# Reading the interface between a minibinder and PurS

The target is PurS, a subunit of phosphoribosylformylglycinamidine synthase: MTRVRIEVDLKRGVTDPEGENVRKALGLLGFKGIRGVHSAKLFLVDVDAADPEEARSAAEEMCRRLLANPVIHDYTISVEEAPPSGTATKPRGRSARGRP

The starting binder has 80 residues: MSAEEIGRALVRLMRDDLGLALRFIRVLEENGYGGVAEAVAQRANKFLSGEISELELYAYYFYMASWFYDEFERVLKEVQ

The two are predicted to dock like this:
């Protein structure tokens, strides 16, 4: 099991309503000096692949066929290991909330 | 409308009603979504030429709706 990270961004000049809404909301909360907010999507895709190059090649095809359009998107592909367990807990070795 | 309904509606336009399809694209352009309009048109052209299947076109428009839901819904309601 190989995990691939696929980040898809909007190209410069493409209208980004979610980014604009976030920019406005940050302004309402008093954040100043924000010149822009740019939204993107991150897809973590778990694939059965023989090796990392096969996984990357599959992800390139996913981008070409669906996840990105070169008119409005840029994308970046990174190959990673399988995800860790989501049920792991990390109690401190002592019942130490050492400080509040 | 759900993103699935938006995807189906867009496929119907491109498949069955080129006049409304062109109007949908033009309204997106007029609303400041020219790049998105071009992306929508590009995939429609691939479908109409036989390069991609109707299922592929649907998958793409369904996915596009996750980026531009409000705009697609608004313009679909306007042109229909």
């Amino acid at each position: 099991m190989t995990r691939v990270r696929i980040e898809v961004d909007l190209k410069r000049g493409v209208t980004d309503p979610e980014g604009e809404n976030v920019r406005k909301a940050l302004g309402l909360l008093g954040f100043k000096g924000i010149r822009g907010v740019h939204s993107a999507k991150l897809f973590l895709v778990d694939v059965d692949a023989a090796d990392p190059e096969e996984a990357r090649s599959a992800a390139e095809e996913m981008c070409r066929r669906l996840l990105a359009n070169p008119v409005i998107h840029d994308y970046t592909i990174s190959v990673e290991e399988a995800p860790p367990s989501g049920t792991a807990t990390k109690p401190r070795g002592r019942s130490a909330r050492g400080r509040p | 409308m759900s993103a699935e309904e938006i995807g189906r509606a867009l496929v119907r336009l491109m498949r069955d009603d080129l006049g409304l399809a062109l109007r949908f694209i033009r309204v997106l352009e007029e609303n400041g979504y020219g790049g998105v309009a071009e992306a929508v048109a590009q995939r429609a052209n691939k479908f109409l030429s036989g390069e991609i299947s109707e299922l592929e076109l649907y998958a793409y428009y369904f996915y596009m709706a996750s980026w531009f839901y409000d705009e697609f819904e608004r313009v679909l309601k306007e042109v229909q």

The site on PurS includes a stretch from G13 to P17, strand residues such as V8, L10, K41, F43 and H73, and the helical residues R64 to L67, which lead into a loop from A68 to I72. The binder faces it with helices 3 and 4 and the loop before helix 3. All structures and binding effects here, however plausible, are computed rather than measured.

Each design alters the working design, the best so far, and replaces it only by ranking better.

## Around the target's A68 to I72 loop

What does E38K+Q42R do on binder helix 3?

Prediction: It ranks worse. Binder E38 lies against target V71 and Q42 hydrogen-bonds to target N69, whereas the variant cannot be placed reliably. Added positive charge may suit this loop poorly, but neither change is tested alone.

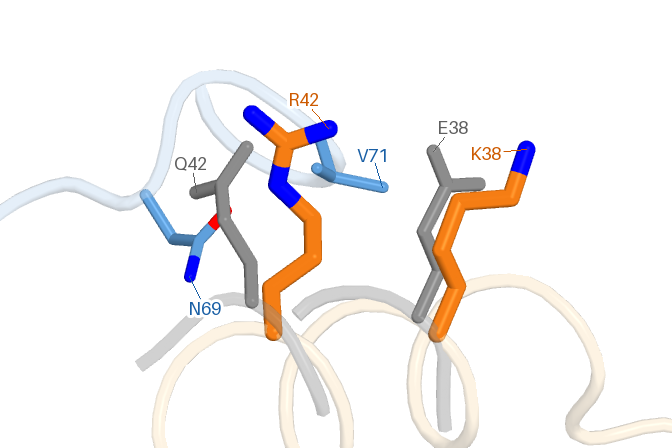
E38K+Q42R beside target N69 and V71, with old side chains gray, new ones orange and target residues blue. The close-ups each come from a single predicted structure, whose polar contacts are dashed; the text counts only contacts that most of the models share.

How about Y33L+A39F, in the binder's loop and helix 3?

Prediction: The pair is computed to be highly unfavorable. Binder Y33 covers target T15 and P17, and A39 fits against target N69 and I72. No dependable complex emerges, perhaps because leucine covers less, phenylalanine needs too much room, or both.

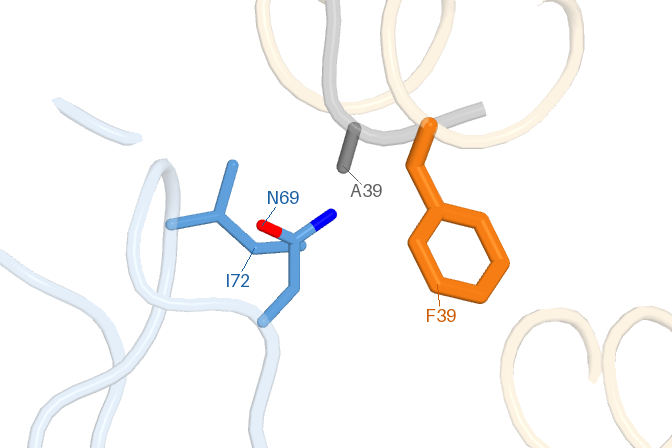
A39F beside target N69 and I72.

## Along the target's R64 to L67 helix

What happens when Y63F removes a hydroxyl from binder helix 4?

Prediction: The design is far less likely to bind, by the model. Tyrosine rests on target F43, L66 and L67 and hydrogen-bonds to the L67 backbone. Phenylalanine keeps the ring, yet the binder's position becomes uncertain, suggesting that the hydrogen bond anchors it.

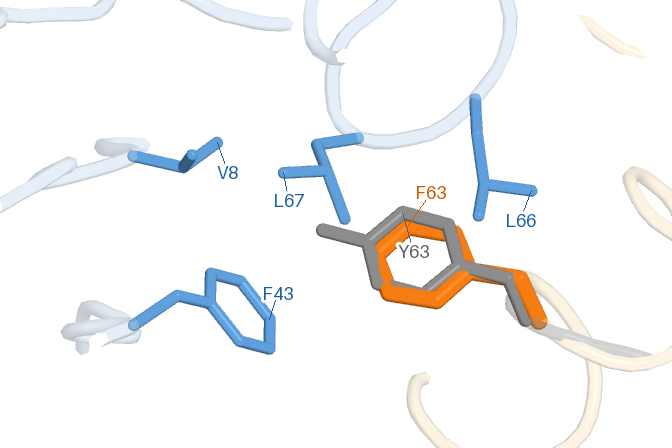
Y63F among target V8, F43, L66 and L67.

And R43Y+S66K, on binder helices 3 and 4?

Prediction: This ranks far worse. Binder R43 hydrogen-bonds to the backbone of target R64 and R65, while S66 has a backbone hydrogen bond with target K41. The variant has no settled placement. Tyrosine cannot reproduce arginine's spread of donors, though the lysine could also be responsible.

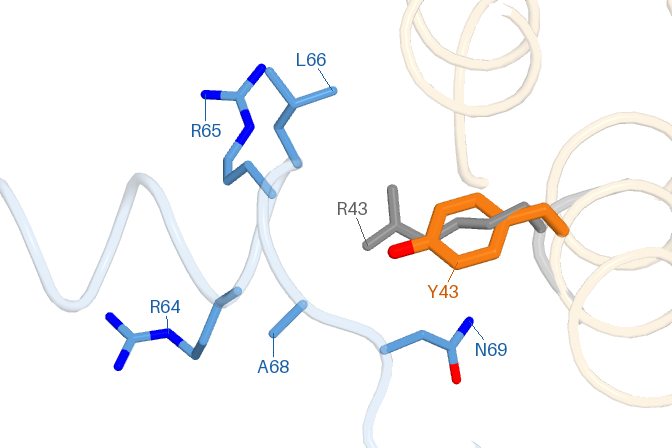
R43Y near target R64, R65, L66, A68 and N69.

## The face of binder helix 4

What happens when F68Y adds a hydroxyl?

Prediction: The change is computed to be favorable and enters the working design. The ring still lies on target P17, and the residue now hydrogen-bonds to the target T15 backbone. It appears to gain a polar anchor without giving up packing.

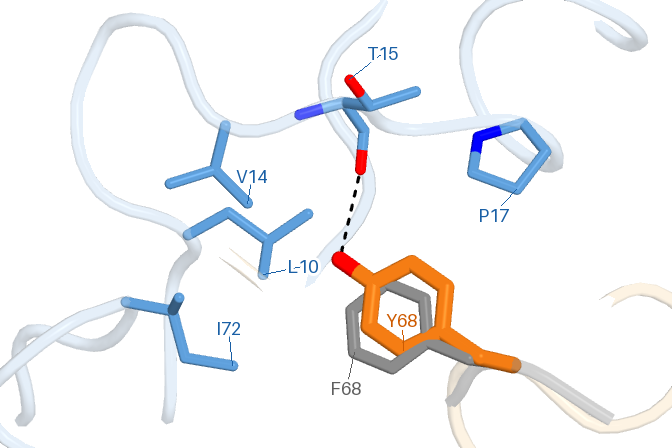
F68Y near target V14, T15 and P17.

How does M64Q fare, one turn back along the helix?

Prediction: It ranks worse and is set aside. Methionine packs against target I72, while glutamine only grazes I72 and H73. Lost hydrophobic contact is a plausible cost.

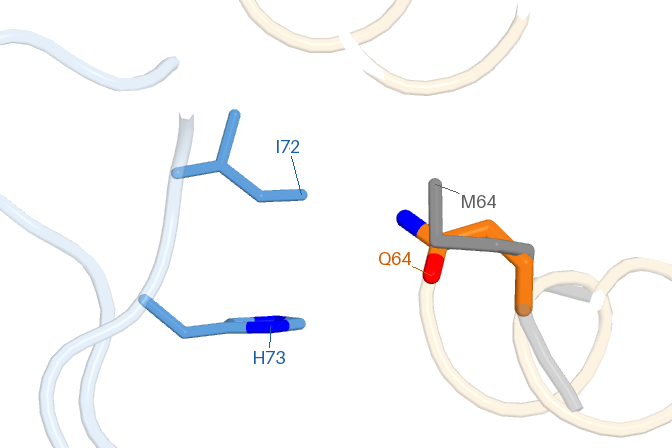
M64Q beside target I72 and H73.

What if the same change comes as Y60N+M64Q?

Prediction: The pair ranks better, and both changes are carried forward. Binder Y60 packs against and hydrogen-bonds to target N69; the smaller N60 bonds to the target R65 backbone instead. Q64 still makes only glancing contact.

Elsewhere, binder A39 gains a backbone hydrogen bond to target N69, Q42 meets target V71, and R43 bonds to the target A68 backbone, while S66 loses its bond to target K41. Only Y60N separates this design from the previous one, so asparagine is favored when Q64 is present, possibly because it lets helix 3 settle against the target loop.

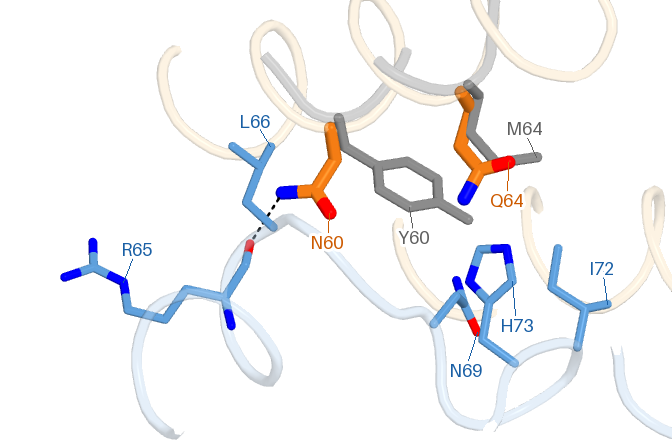
Y60N+M64Q with target R65, N69, I72 and H73.

Next, what comes of A59V+Y63N?

Prediction: Together they are predicted to be harmful. Valine packs against target L66, which alanine hardly reaches, and binder E71 gains contact with target P17. N63 hydrogen-bonds to the target L66 backbone, but tyrosine's packing and its bond to L67 disappear. Those losses probably outweigh the gains.

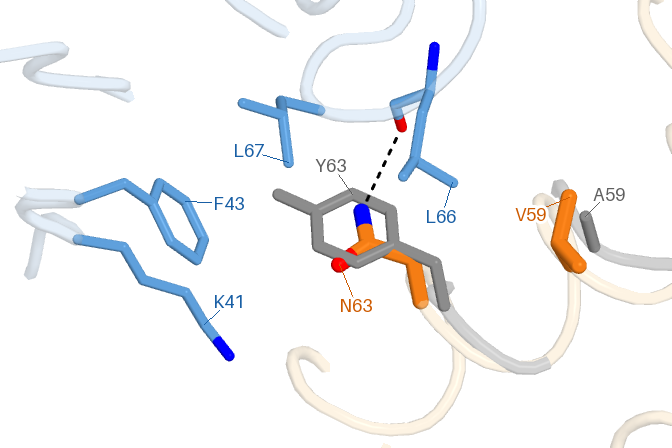
A59V+Y63N near target K41, F43, L66 and L67.

What about replacing two aromatic residues with Y63Q+W67V?

Prediction: Binding becomes far less likely, by the model. Binder W67 spans target V8, L10, A40, K41 and H73, next to the patch under Y63. No convincing arrangement is found, and the smaller side chains presumably cannot cover so broad a surface.

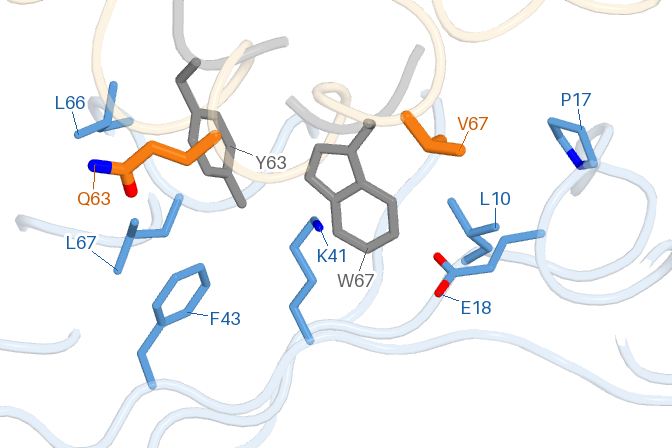
Y63Q+W67V laid onto the earlier design's pose, near target L10, K41, F43, L66 and L67.

## Between the target's P17 and N69

How does Y68K fare opposite target P17?

Prediction: It is computed to be strongly unfavorable. Tyrosine supplies both a flat face for the proline and a hydrogen bond to the target T15 backbone. Flexible, charged lysine seems a poor substitute, and the binding geometry is left unresolved.

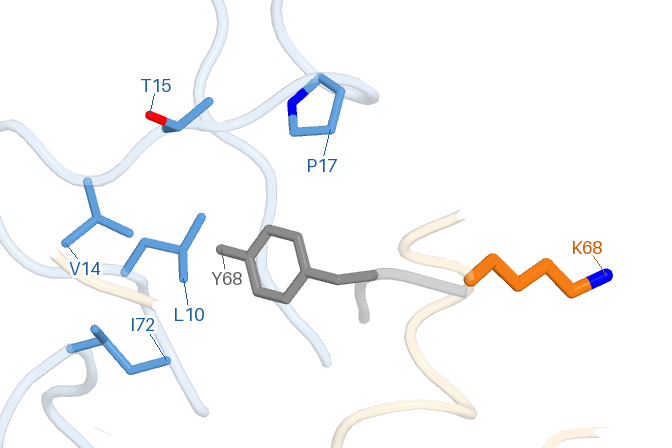
Y68K laid onto the earlier design's pose, near target V14, T15 and P17.

And Y33T, in the binder loop facing the same stretch?

Prediction: The design ranks far worse. Threonine keeps a hydroxyl but probably lacks the reach to cover target T15 and P17 as tyrosine does. Its own contacts cannot be assigned with confidence.

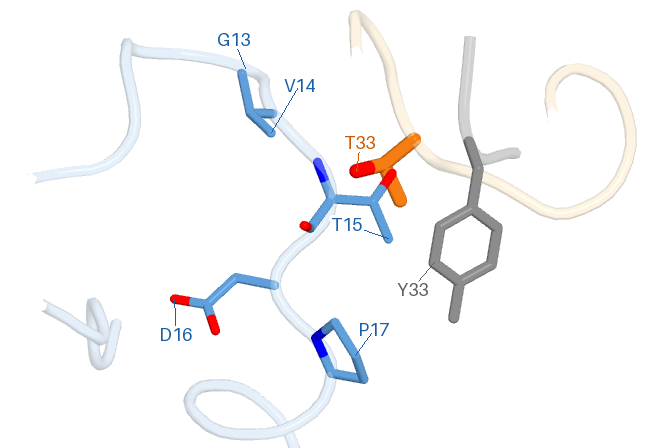
Y33T laid onto the earlier design's pose, beside target G13 to P17.

What follows from Q42N+N60Y?

Prediction: The pair is predicted to be very harmful. It shortens the side chain touching target V71 and replaces the asparagine bonded to the target R65 backbone, leaving no trustworthy complex. Restoring Y60 alongside Q64 may explain part of the drop.

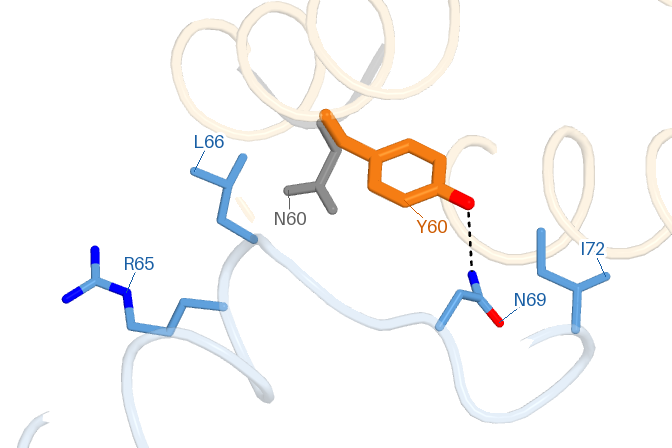
N60Y near target R65, L66, N69 and I72.

What does a different ring, Y68H, bring?

Prediction: It ranks far worse. Histidine is aromatic and can hydrogen-bond, but the binder finds no clear seat. The shorter side chain may be unable to lie on target P17 and also reach the T15 backbone.

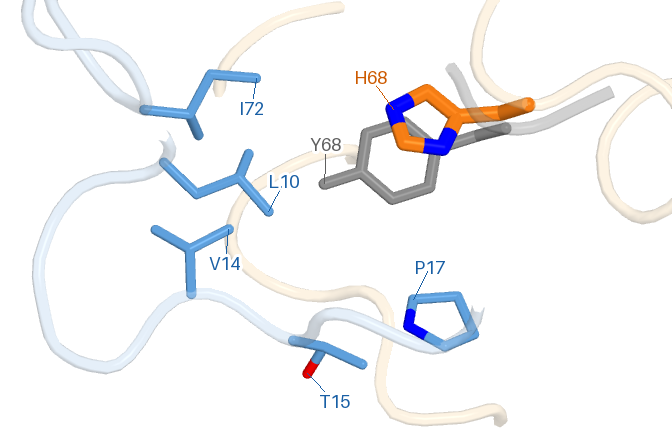
Y68H near target V14, T15 and P17.

How does binder helix 3 take A39Q?

Prediction: The model makes binding much less likely. Alanine nestles against target N69, V71 and I72, with a backbone hydrogen bond to N69. The variant's placement is uncertain, but a longer side chain would plausibly prevent this close approach.

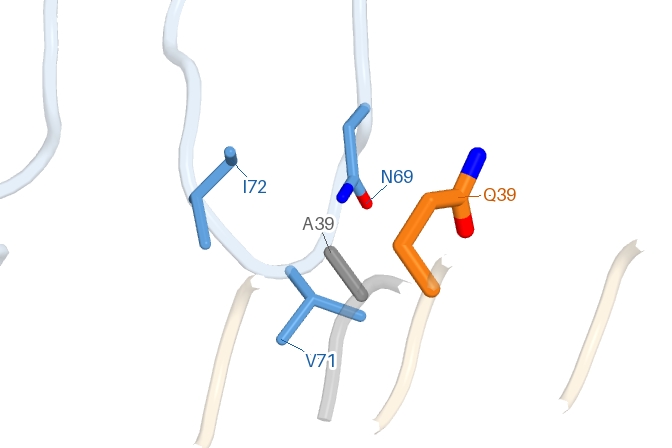
A39Q against target N69, V71 and I72.

What of G19S+N60Y, which also involves binder helix 2?

Prediction: This is computed to be highly unfavorable. Binder G19 has no lasting contact with the target, while N60 holds the target R65 backbone. With no reliable complex to inspect, the returning tyrosine is the likelier cause, although serine could affect the binder's fold.

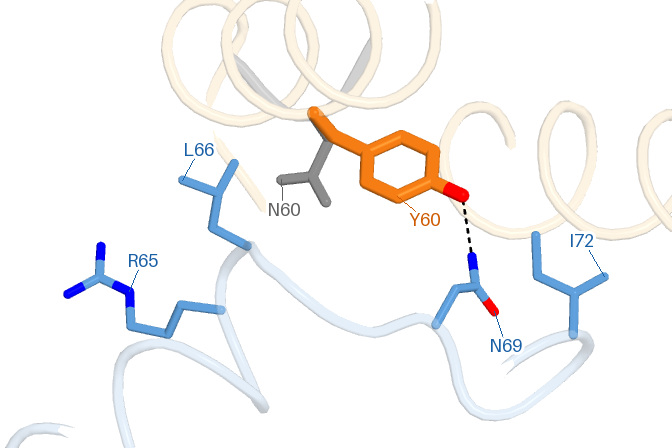
N60Y beside target R65, L66, N69 and I72.

## The rim of the interface and beyond

How does G35K+Q42H play out on binder helix 3?

Prediction: The pair is predicted to be helpful and joins the working design. Glycine only brushes target V71 and I72, whereas lysine reaches target V14, presumably with its hydrocarbon stem. Histidine keeps glutamine's contact with target V71 and adds P70. Either extension of the packing could account for the gain.

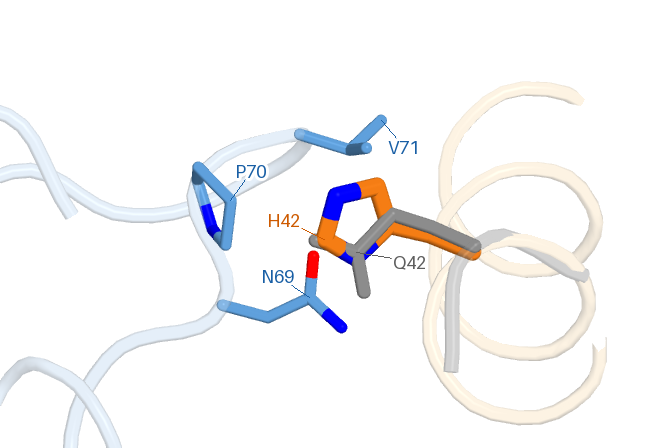
Q42H beside target N69, P70 and V71.

What does M14F do in binder helix 1?

Prediction: It is predicted to be harmless, ranking about the same, and is not kept. Neither side chain touches the target consistently, which may be why the swap matters so little.

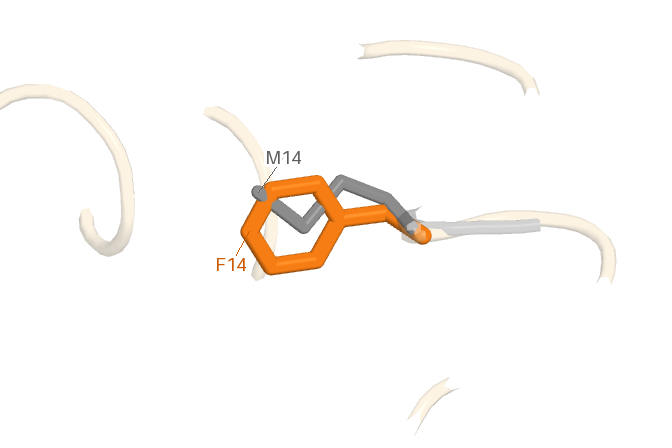
M14F, with no target residue close enough to draw.

## The target's V14 and L66 patches

What happens with two isoleucines, K35I+Y63I?

Prediction: The design ranks worse. Lysine's packing against target V14 gives way to faint contacts with G13, V14, V71 and I72. Binder I63 keeps target L66 but loses F43, L67 and the backbone hydrogen bond. Hydrophobicity alone seems not to replace reach and shape, though the two effects cannot be separated.

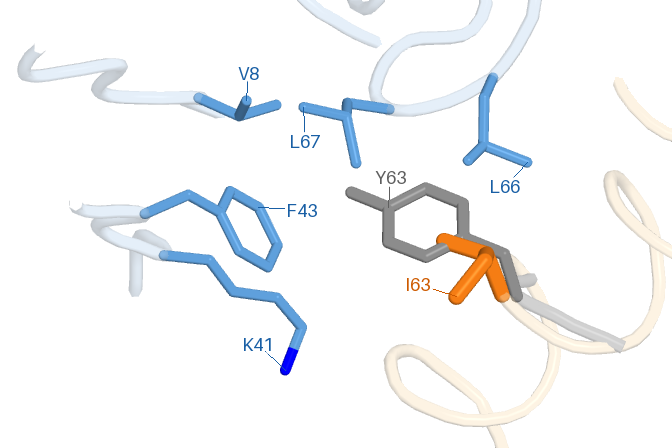
Y63I among target V8, K41, F43, L66 and L67.

## The whole interface

The best design carries G35K+Q42H+Y60N+M64Q+F68Y, ranks far better than the start and has a confidently predicted interface.

Its sequence is: MSAEEIGRALVRLMRDDLGLALRFIRVLEENGYGKVAEAVAHRANKFLSGEISELELYANYFYQASWYYDEFERVLKEVQ

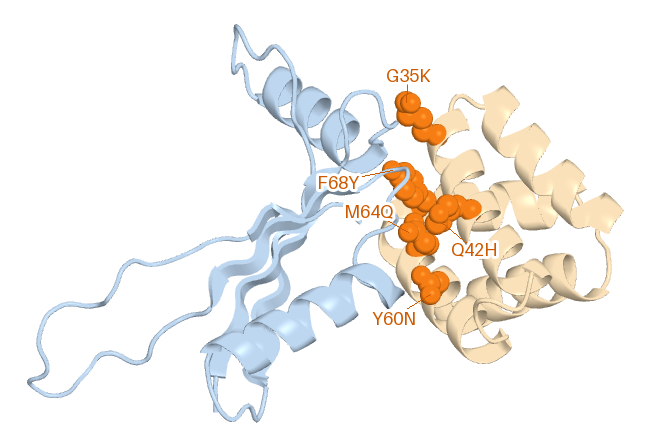
The final complex, with the target pale blue, the binder pale orange and side chains that differ from the start as orange spheres.

What, then, does PurS want from a binder? The predictions favor tyrosines at binder positions 63 and 68, each combining ring packing with a hydrogen bond to the target backbone. They also favor Y33 over target T15 and P17. Binder W67 covers the target strands, although its replacement is tested only in a pair.

Near target N69, the predictions favor compact residues: alanine at binder position 39 and, alongside Q64, asparagine at 60. Binder K35 and H42 together extend the packing, while R43 bonds to the target backbone and E56 keeps a salt bridge with target R65.

The changes to avoid, by the model, are enlarging binder A39, removing the Y63 hydroxyl, restoring Y60 beside Q64, and trading the large interface aromatics for shorter or more flexible side chains.